Mutating an antibody Fv against an acyl carrier protein from Methylobacterium indicum

The antibody covered a surface of this acyl carrier protein where a helix, carrying an exposed phenylalanine and several acidic side chains, ran into a loop with an aspartate and an arginine close together. Its footprint also reached the end of the last helix and the tail beyond it. All structures and binding effects here were computed, and experiments might show something different.

Target sequence: MSKTSSPDASTSGPAGPERAYIEGGVAAAIRKVKPSLAATDFERGTRFDDLEISSLELITIVFEIEDFFDIRIVDRNLDDLHSYGHACDVVGRLLAAGSASGAGPAA

Starting Fv: VH: EVQLQESGPSLVKPSQTLSLTCSVTGDSLRRRYWSWIRKFPGNKLEYMGYIQGEGITNYHPSLKSRISITRDTSKNQYYLQLNSVTTEDTATYYCARGNLAYWGQGTSVTVSS VL: DIVLTQSPATLSVTPGDSVSLSCRASQSIIIPLHWYQQKSHESPRLLIKYASNLMSGIPSRFSGSGSGTDFTLSINSVETEDFGMYFCQQRASDIDTFGGGTKLEIK

Computed backbone of the complex, before any changes:
């Protein structure tokens, strides 16, 4: 049976609407570069290696992400982007506009 | 629609600091990267640098020691400071949104004694 | 750093001619190369991104090709509105670079 209410264990990522925007944009970039993944659902832990994304495809995906969000991912080394969730986290950091609570674990 | 507009002095003396402002309407500075580009006499373009995120910047290596790009998100403006200018810094200065599809009109700056 | 060398520096043509403008990279590149047009007293306009993708609203007489180190902007049947400067631009991992430009002028 469907679960109507699962506890959300993770609160470390971007807040709800911004998270959905980031997740949708990253997924769209991946599917644009590799259309065979059009029906694939991505989870935070989904690794690019497991999707059979080549190094050239990954570089192209990075450029599509930058174009979609209009950001610069200054360190485009393939070793920096291992999973869908990591890509979303990178985008989230670059889109986070210096919120007062983002300065560190000041508590 | 996104619009960018440069403003600042048209004449700066050698050894002074060039300070320019880019005013942005139709978009928020919080979510993109924002660039400064200049065009020298003779029609050569130079990408000077950009600002994004929480103030993350990146600069052309030849300018790194004397350039600063900053922003004020409450005014929706970002700024260029170029220290210790020489006549070689005479150029038209453009601000532009990240993917460079949107440019300001440009502002001409002459460095002369 | 990657240097982009455009040639010729000036190209004098009659309306109706077809032309090719060259952009050569100092190293083989697999990252985006873009083409811009700048008419007198105007800001640059993005014509082509990713070497060959024509931007919306740009006439089909413009096309781009090339890979590796050699890139070409072609204009089939130049019109009077096409005269001006043309720049190639490459998004590097650290900072963008522009070519030196080609001036397209009436003969």
């Amino acid at each position: 049976m469907s679960k109507t209410s699962s506890p959300d264990a993770s609160t470390s990522g971007p807040a709800g609407p911004e998270r959905a925007y980031i997740e949708g944009g990253v997924a769209a970039a991946i599917r644009k570069v590799k259309p065979s993944l059009a029906a694939t659902d991505f989870e935070r832990g989904t690794r690019f290696d497991d999707l059979e994304i080549s190094s050239l495809e990954l570089i192209t995906i990075v450029f599509e992400i930058e174009d979609f969000f209009d950001i610069r991912i200054v360190d485009r080394n393939l070793d920096d982007l291992h999973s869908y969730g990591h890509a979303c986290d990178v985008v989230g950091r670059l889109l986070a506009a210096g919120s007062a609570s983002g300065a560190g674990p000041a508590a | 629609e996104v619009q960018l507009q440069e403003s600042g002095p048209s004449l700066v003396k050698p050894s002074q600091t060039l300070s320019l402002t880019c005013s942005v309407t139709g978009d928020s500075l919080r979510r993109r990267y924002w660039s400064w580009i200049r065009k020298f006499p003779g029609n050569k373009l130079e990408y000077m640098g950009y600002i994004q995120g929480e103030g993350i910047t990146n600069y052309h290596p030849s300018l790194k020691s004397r350039i600063s790009i900053t922003r004020d998100t409450s005014k929706n403006q970002y700024y260029l400071q170029l220290n210790s200018v020489t006549t070689e810094d005479t150029a038209t200065y453009y601000c532009a949104r990240g993917n460079l599809a949107y440019w300001g009109q440009g502002t001409s700056v002459t460095v002369s004694s | 750093d990657i240097v982009l060398t455009q040639s010729p520096a000036t190209l004098s043509v009659t309306p109706g001619d077809s032309v090719s403008l060259s952009c050569r990279a100092s190293q083989s590149i697999i990252i985006p190369l873009h083409w811009y047009q700048q008419k007198s007293h105007e800001s640059p306009r993005l014509l082509i991104k990713y070497a060959s993708n024509l931007m919306s609203g740009i006439p089909s007489r413009f096309s781009g090709s090339g890979s590796g180190t050699d890139f070409t902007l072609s204009i089939n049947s130049v019109e009077t509105e096409d005269f001006g400067m043309y720049f190639c631009q490459q998004r590097a991992s650290d900072i963008d670079t522009f070519g030196g430009g080609t001036k397209l002028e009436i003969k």

Heavy-chain and light-chain residues carry the prefixes H: and L:, and residues without a prefix belong to the target. Numbering runs sequentially along each chain and follows no antibody scheme.

In the starting design, H:R32 and H:R97 formed salt bridges with D70, while H:Y33 lay along D70, I71 and R72. Both chains met at R72, which paired with L:D96, and the first light-chain loop rested on F63. Each step was made on, and compared with, the parent sequence, meaning the best design up to that point.

Step 1 was H:E54->A, which removed a CDR-H2 carboxylate that only grazed A97 and G98. Predicted binding was essentially unchanged, and the parent sequence stayed. The alanine made similarly faint contact with A96 and S101, suggesting that the charge had contributed little beside this uncharged tail.

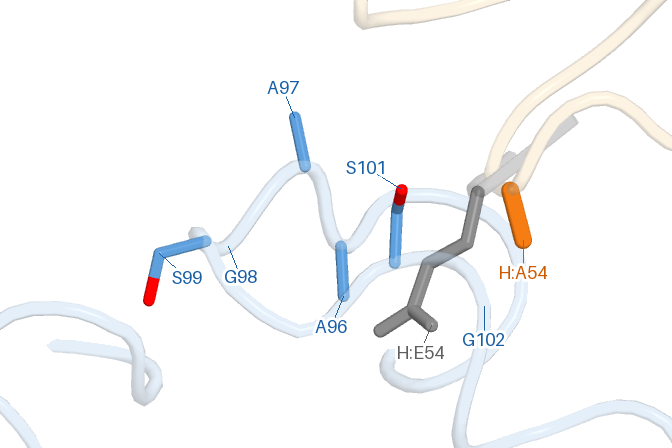
H:E54->A is shown with the old side chain in gray, the new one in orange, and target residues including A96, A97, G98 and S101 in blue. Throughout, dashed lines are the polar contacts of just the one model drawn; the description keeps to bonds found in a majority of the models.

In step 2, L:S93->Y placed a large ring in CDR-L3, where the serine had no consistent contact with the target. The mutation was predicted to be neutral and was not kept. The tyrosine reached L78, but this added hydrophobic contact apparently brought no net benefit.

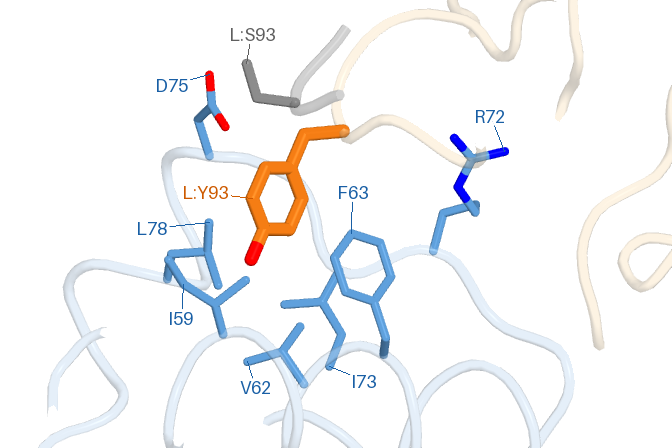
L:S93->Y is shown with target residues including F63, R72, D75 and L78.

Step 3, H:G98->K, gave a side chain to a CDR-H3 glycine that lightly brushed D70. Predicted binding was reduced, so the glycine stayed. The variant could not be placed reliably on the target. Although lysine would complement the charge of D70, this short loop may have lacked room for it or needed the backbone freedom of glycine.

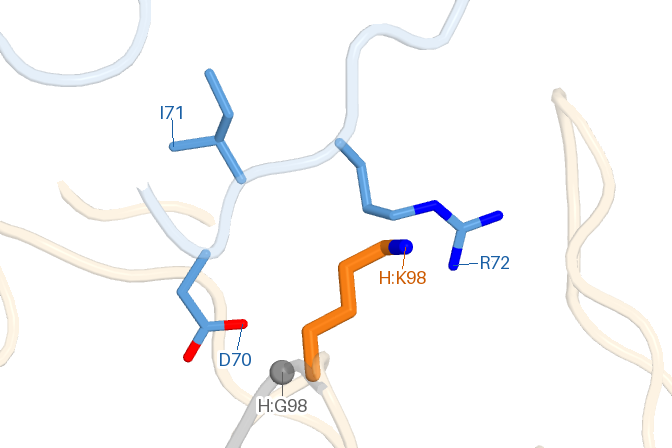
H:G98->K is shown beside target residues D70, I71 and R72.

L:R91->K, in step 4, replaced a CDR-L3 arginine that formed a salt bridge with E66 and lay against the like-charged R72. It left predicted binding about the same and was set aside. Lysine remained against R72 but lost the bridge to E66, which therefore seemed dispensable.

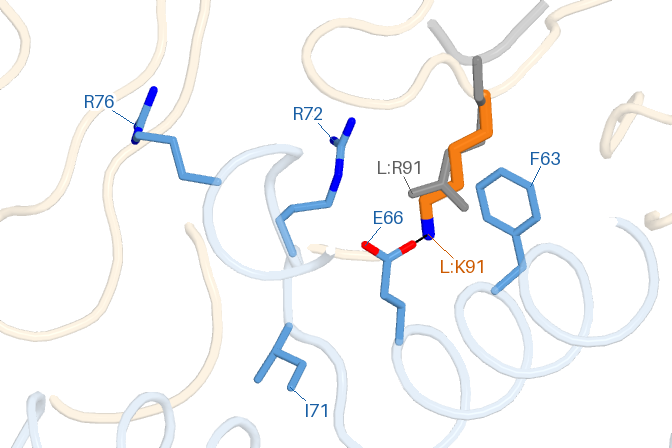
L:R91->K appears with target residues including F63, E66 and R72.

Step 5 introduced H:R30->I at a CDR-H1 position that rested on A97. This was predicted to be neutral, and the parent sequence was retained. Isoleucine touched G98 instead, while H:N99 lost its packing against D70. The arginine had no salt bridge to give up, which may explain why an uncharged residue served about as well.

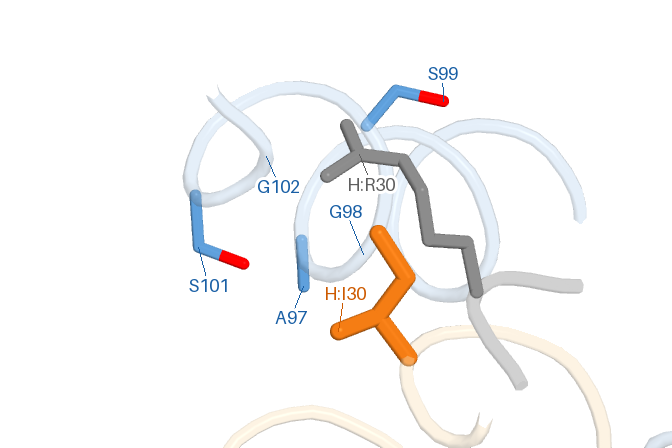
H:R30->I is shown near target residues A97, G98 and S99.

Step 6 combined L:I30->A with L:S93->Y. The isoleucine had only skimmed I59 and F63, and the serine had no regular partner. With predicted binding unchanged, neither mutation was carried forward. The alanine touched L56, and the tyrosine lay against D75 and L78. As in step 2, reaching further across this edge of the site appeared to add little.

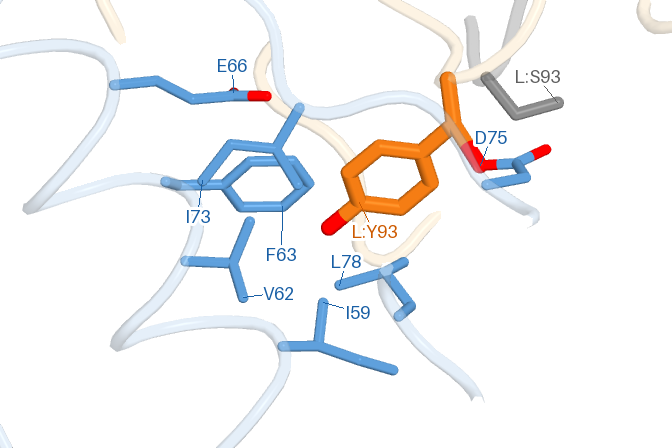
L:S93->Y from step 6 is shown with target residues including F63, D75 and L78.

Step 7 paired H:R32->W with L:I31->V. The arginine had packed against D70 and formed a salt bridge with it, and the isoleucine had leaned on F63. The pair was predicted to be deleterious and was dropped. No dependable structure of the complex emerged. A bulky indole may have suited the aspartate poorly, and valine may have covered less of F63, but the effects could not be separated.

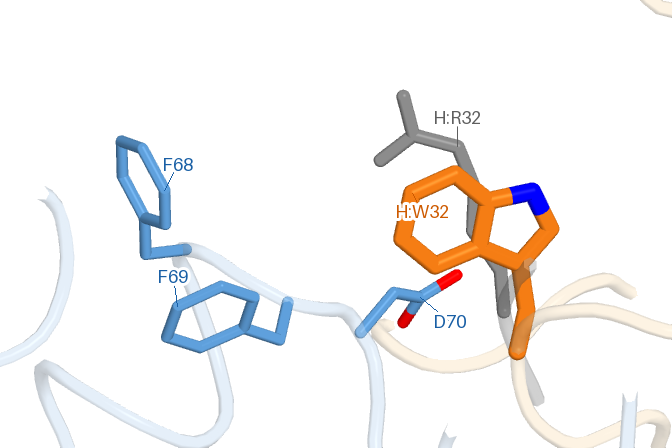
H:R32->W is shown beside target residues F68, F69 and D70.

In step 8, H:R32->N changed the same partner of D70, and H:Y50->R replaced a CDR-H2 ring that lay against R72. Predicted binding was reduced, and the parent sequence stood. The position of this variant on the target was uncertain. Repulsion between the new arginine and R72 was one plausible cause and the short reach of asparagine another, though neither was tested alone.

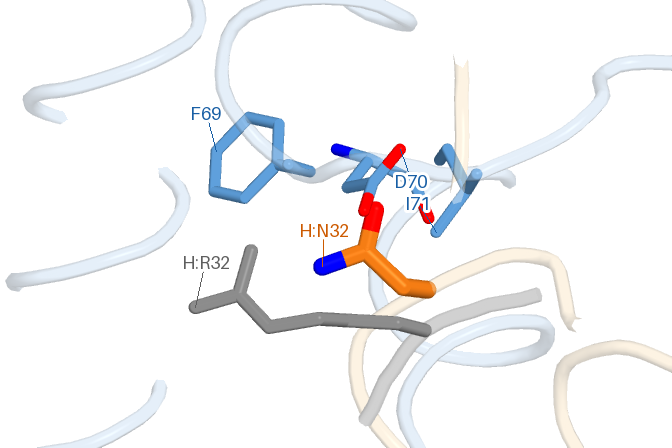
H:R32->N appears with target residues F69, D70 and I71.

Step 9, L:A92->S, added a hydroxyl to a CDR-L3 residue whose backbone hydrogen-bonded to R72. The mutation was predicted to be neutral and was not adopted. Serine made the same bond, presumably because a main-chain interaction could accommodate either small side chain.

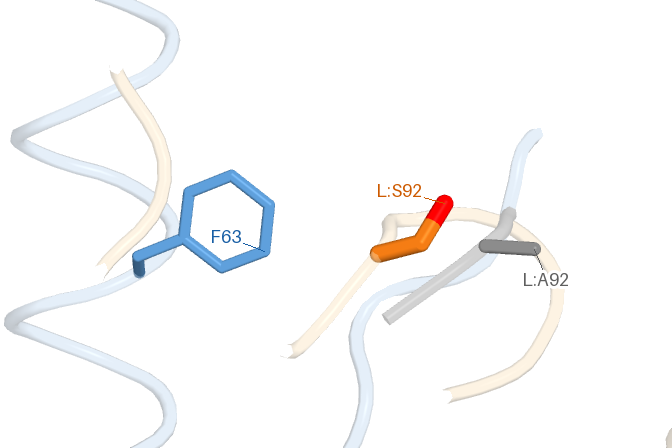
L:A92->S is shown next to target residue F63.

Step 10 made H:R30->W, at the contact with A97, and H:R97->K, at a salt bridge from CDR-H3 to D70. Together they left predicted binding roughly unchanged, and neither was kept. Tryptophan lay on S99 and A100, while lysine touched D70 without a salt bridge. The bridge from H:R31 to E18 and the packing of H:N99 on D70 also disappeared. Either these interactions mattered little or the new contact with the tail offset their loss.

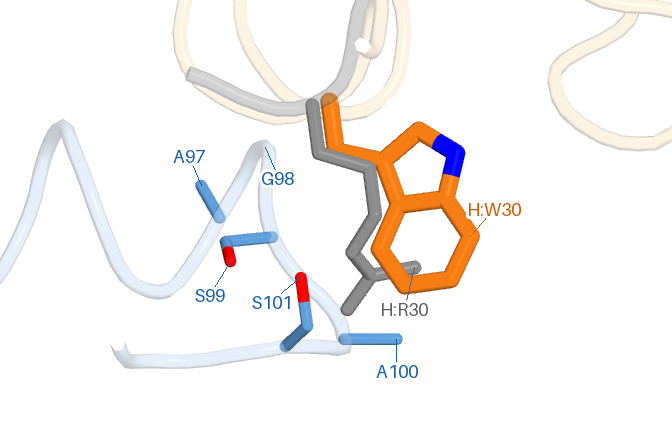
H:R30->W is shown along target residues A97 to S101.

In step 11, L:I31->K put a flexible, charged side chain in place of the CDR-L1 isoleucine resting on F63. Predicted binding was improved, and the variant became the parent sequence. Lysine lay against T60 instead. In CDR-L3, the backbone of L:S93 gained a hydrogen bond to R72, and L:R91 stopped pressing on that arginine. The benefit may have come from this rearrangement or from bringing positive charge near an acidic helix, although the lysine formed no salt bridge.

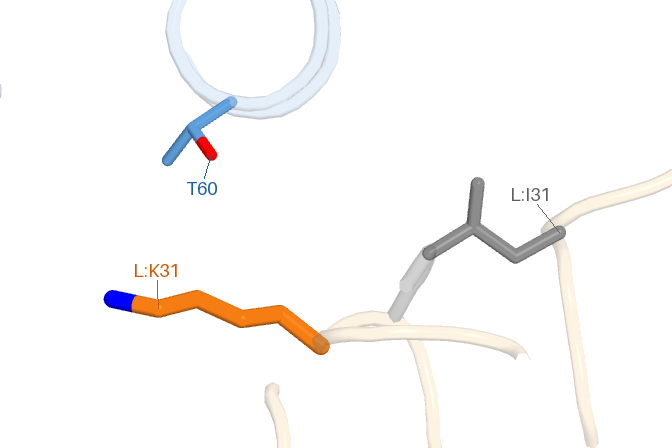
L:I31->K is shown with target residue T60.

Step 12 tried H:R32->Y alone, replacing the arginine that lay on D70 and paired with its charge. It was predicted to be deleterious and was discarded. Tyrosine packed against F69 and D70 but made no polar bond to the carboxylate, which was a likely cost. The light chain also adjusted: L:K31 touched F63, L:R91 pressed on R72 again, and L:S93 lost its hydrogen bond to R72.

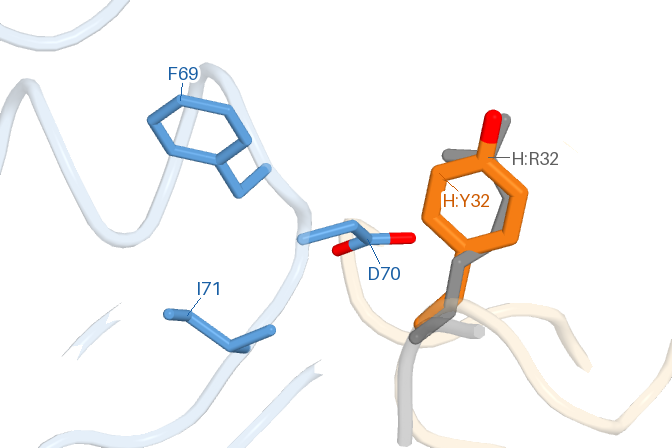
H:R32->Y is shown beside target residues F69, D70 and I71.

Step 13 combined H:R32->H, again at the salt bridge to D70, with L:A92->F, at an alanine that had no stable contact in this parent sequence. The pair was predicted to be beneficial, and both mutations were carried forward. Histidine packed against D70 and hydrogen-bonded to it, while phenylalanine settled on F63. In addition, L:I30 met F63, H:Q52 met L94, and the backbone of L:R91 bonded to R72. A compact polar ring plausibly satisfied the aspartate while the new aromatic ring helped bury F63, but neither mutation could be credited alone.

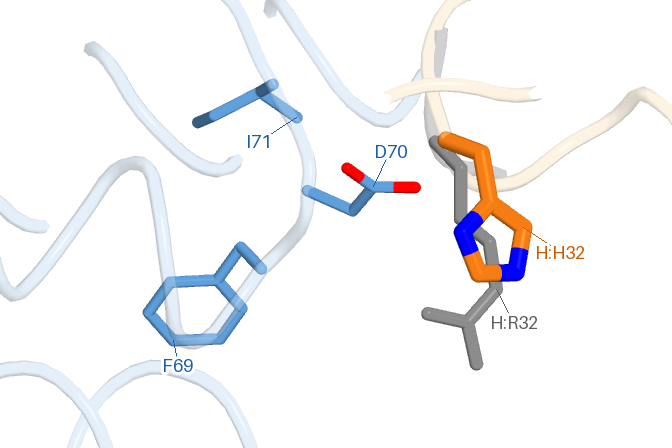
H:R32->H appears with target residues F69, D70 and I71.

L:P32->A, in step 14, replaced a CDR-L1 proline that sat against F63. This improved predicted binding and was taken into the parent sequence. Alanine still touched F63, and the backbone bond from L:R91 to R72 was lost, so the contacts did not explain the gain. Removing the constraint of the proline ring may have let the loop fit more comfortably.

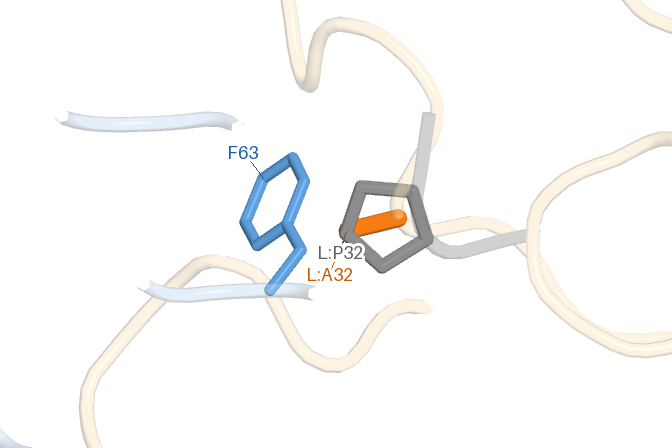
L:P32->A is shown next to target residue F63.

Step 15 was H:G53->M, at a CDR-H2 glycine whose backbone hydrogen-bonded to that of L94. Predicted binding was reduced, and the glycine was retained. Methionine packed against L94, L95 and G98, and H:R97 gained a salt bridge to D70. However, the main-chain bonds to L94 and between H:Y33 and D70 were lost, as were the H:R31 bridge to E18 and the H:Q52 contact with L94. The added bulk probably wedged apart surfaces that had met backbone to backbone.

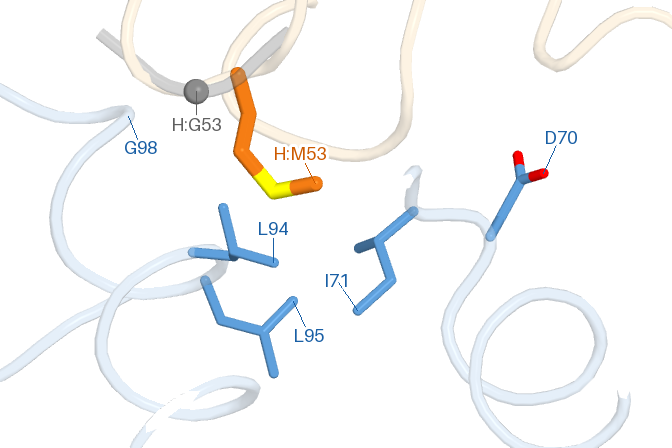
H:G53->M is shown with target residues including D70, L94, L95 and G98.

Step 16 joined H:I56->V to L:Y50->L. The isoleucine had only brushed R76, R93 and L94, whereas the CDR-L2 tyrosine lay on F63 and D67 and hydrogen-bonded to the backbone of F63. The combination was predicted to be deleterious and was not kept. Valine grazed R76, and leucine preserved the packing without the hydrogen bond. The antibody shifted, bringing L:R91 near the like charge of R72 and breaking the H:R31 bridge to E18, the H:Y33 backbone bond to D70 and the H:Q52 contact with L94. Loss of the tyrosine hydroxyl was a plausible cause, though it was not isolated.

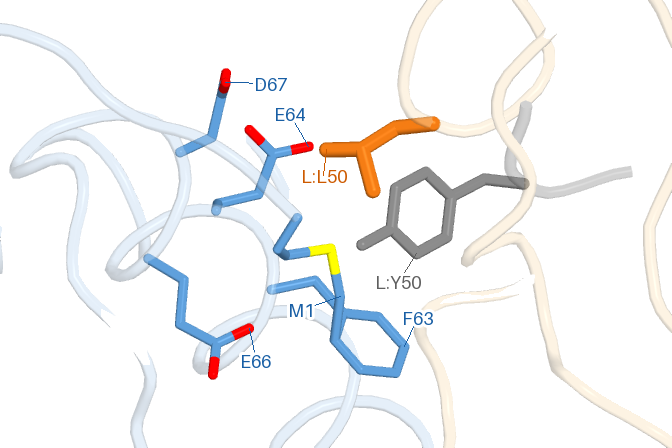
L:Y50->L appears with target residues including F63, E64, E66 and D67.

In step 17, L:D94->N neutralized a CDR-L3 aspartate that touched V74 and D75 and bonded to the backbone of D75 despite their shared charge. Predicted binding was about unchanged, so the aspartate stayed. Asparagine kept the hydrogen bond and the V74 contact but no longer packed on D75. The repulsion may have been mild, or its relief balanced by the lost packing.

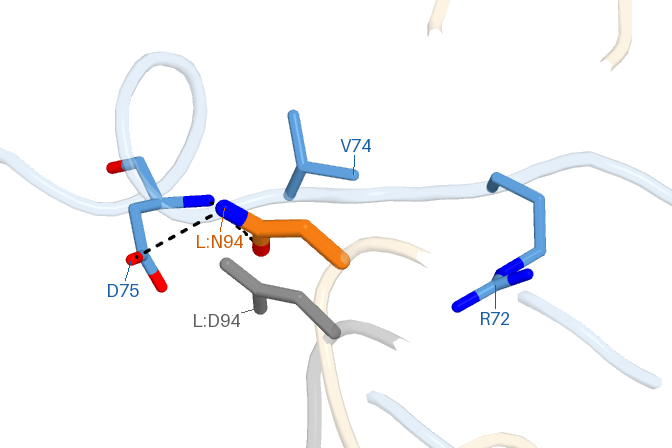
L:D94->N is shown beside target residues R72, V74 and D75.

Step 18 paired H:Y50->L, at the ring lying against R72, with H:G98->K, at the glycine just touching D70. Predicted binding was greatly reduced, and both mutations were rejected. No trustworthy placement on the target was found. The lysine had already been unfavorable alone in an earlier parent sequence, and taking an aromatic face away from R72 may have added to the damage.

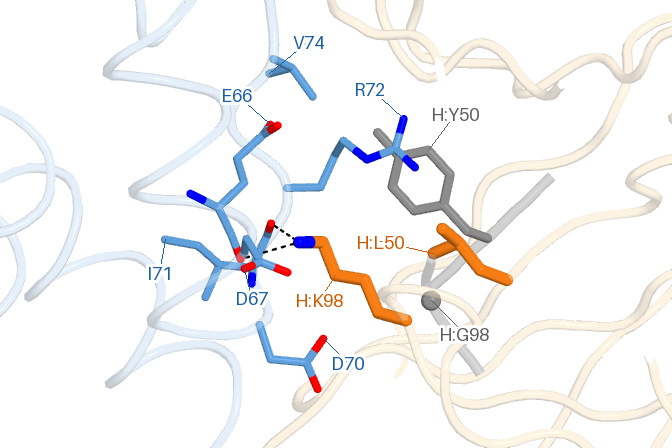
H:G98->K and H:Y50->L are shown with target residues including D70, I71 and R72.

The best design overall was the one from step 14, carrying H:R32->H, L:I31->K, L:P32->A and L:A92->F. Its predicted binding was greatly improved over the starting design, and its interface was modelled with moderate confidence.

Final Fv: VH: EVQLQESGPSLVKPSQTLSLTCSVTGDSLRRHYWSWIRKFPGNKLEYMGYIQGEGITNYHPSLKSRISITRDTSKNQYYLQLNSVTTEDTATYYCARGNLAYWGQGTSVTVSS VL: DIVLTQSPATLSVTPGDSVSLSCRASQSIIKALHWYQQKSHESPRLLIKYASNLMSGIPSRFSGSGSGTDFTLSINSVETEDFGMYFCQQRFSDIDTFGGGTKLEIK

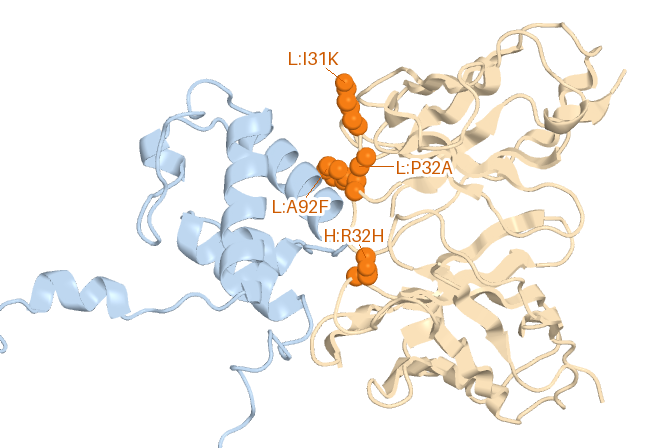
The whole final complex is shown with the target in pale blue, the antibody in pale orange, and side chains that differ from the start as orange spheres.

The predictions favored a binder centered on F63, D70 and R72. Around F63 they favored nonpolar and aromatic side chains, supplied by L:I30, a small L:A32, L:F92 and L:Y50, which also bonded to the target backbone. Beside this patch, lysine was preferred to L:I31, and L:K49 paired with D67. D70 was best served by hydrogen-bonding partners, namely H:H32 and the backbones of H:Y33 and H:N99, and needed no salt bridge in the best design. R72 was held by the rings of H:Y33 and H:Y50, the negative charge of L:D96, and hydrogen bonds from H:Q52 and the L:S93 backbone. At the rim, H:R31 paired with E18 and H:G53 bonded to L94.

Extra bulk toward the tail or L78 brought no predicted gain, nor did removing the charge of H:E54 or L:D94. The predictions disfavored long side chains in place of H:G53 or H:G98, and a large ring without a polar bond to D70 in place of H:R32. Less directly, since the evidence came from paired mutations, they favored keeping both H:Y50 and L:Y50 as tyrosine.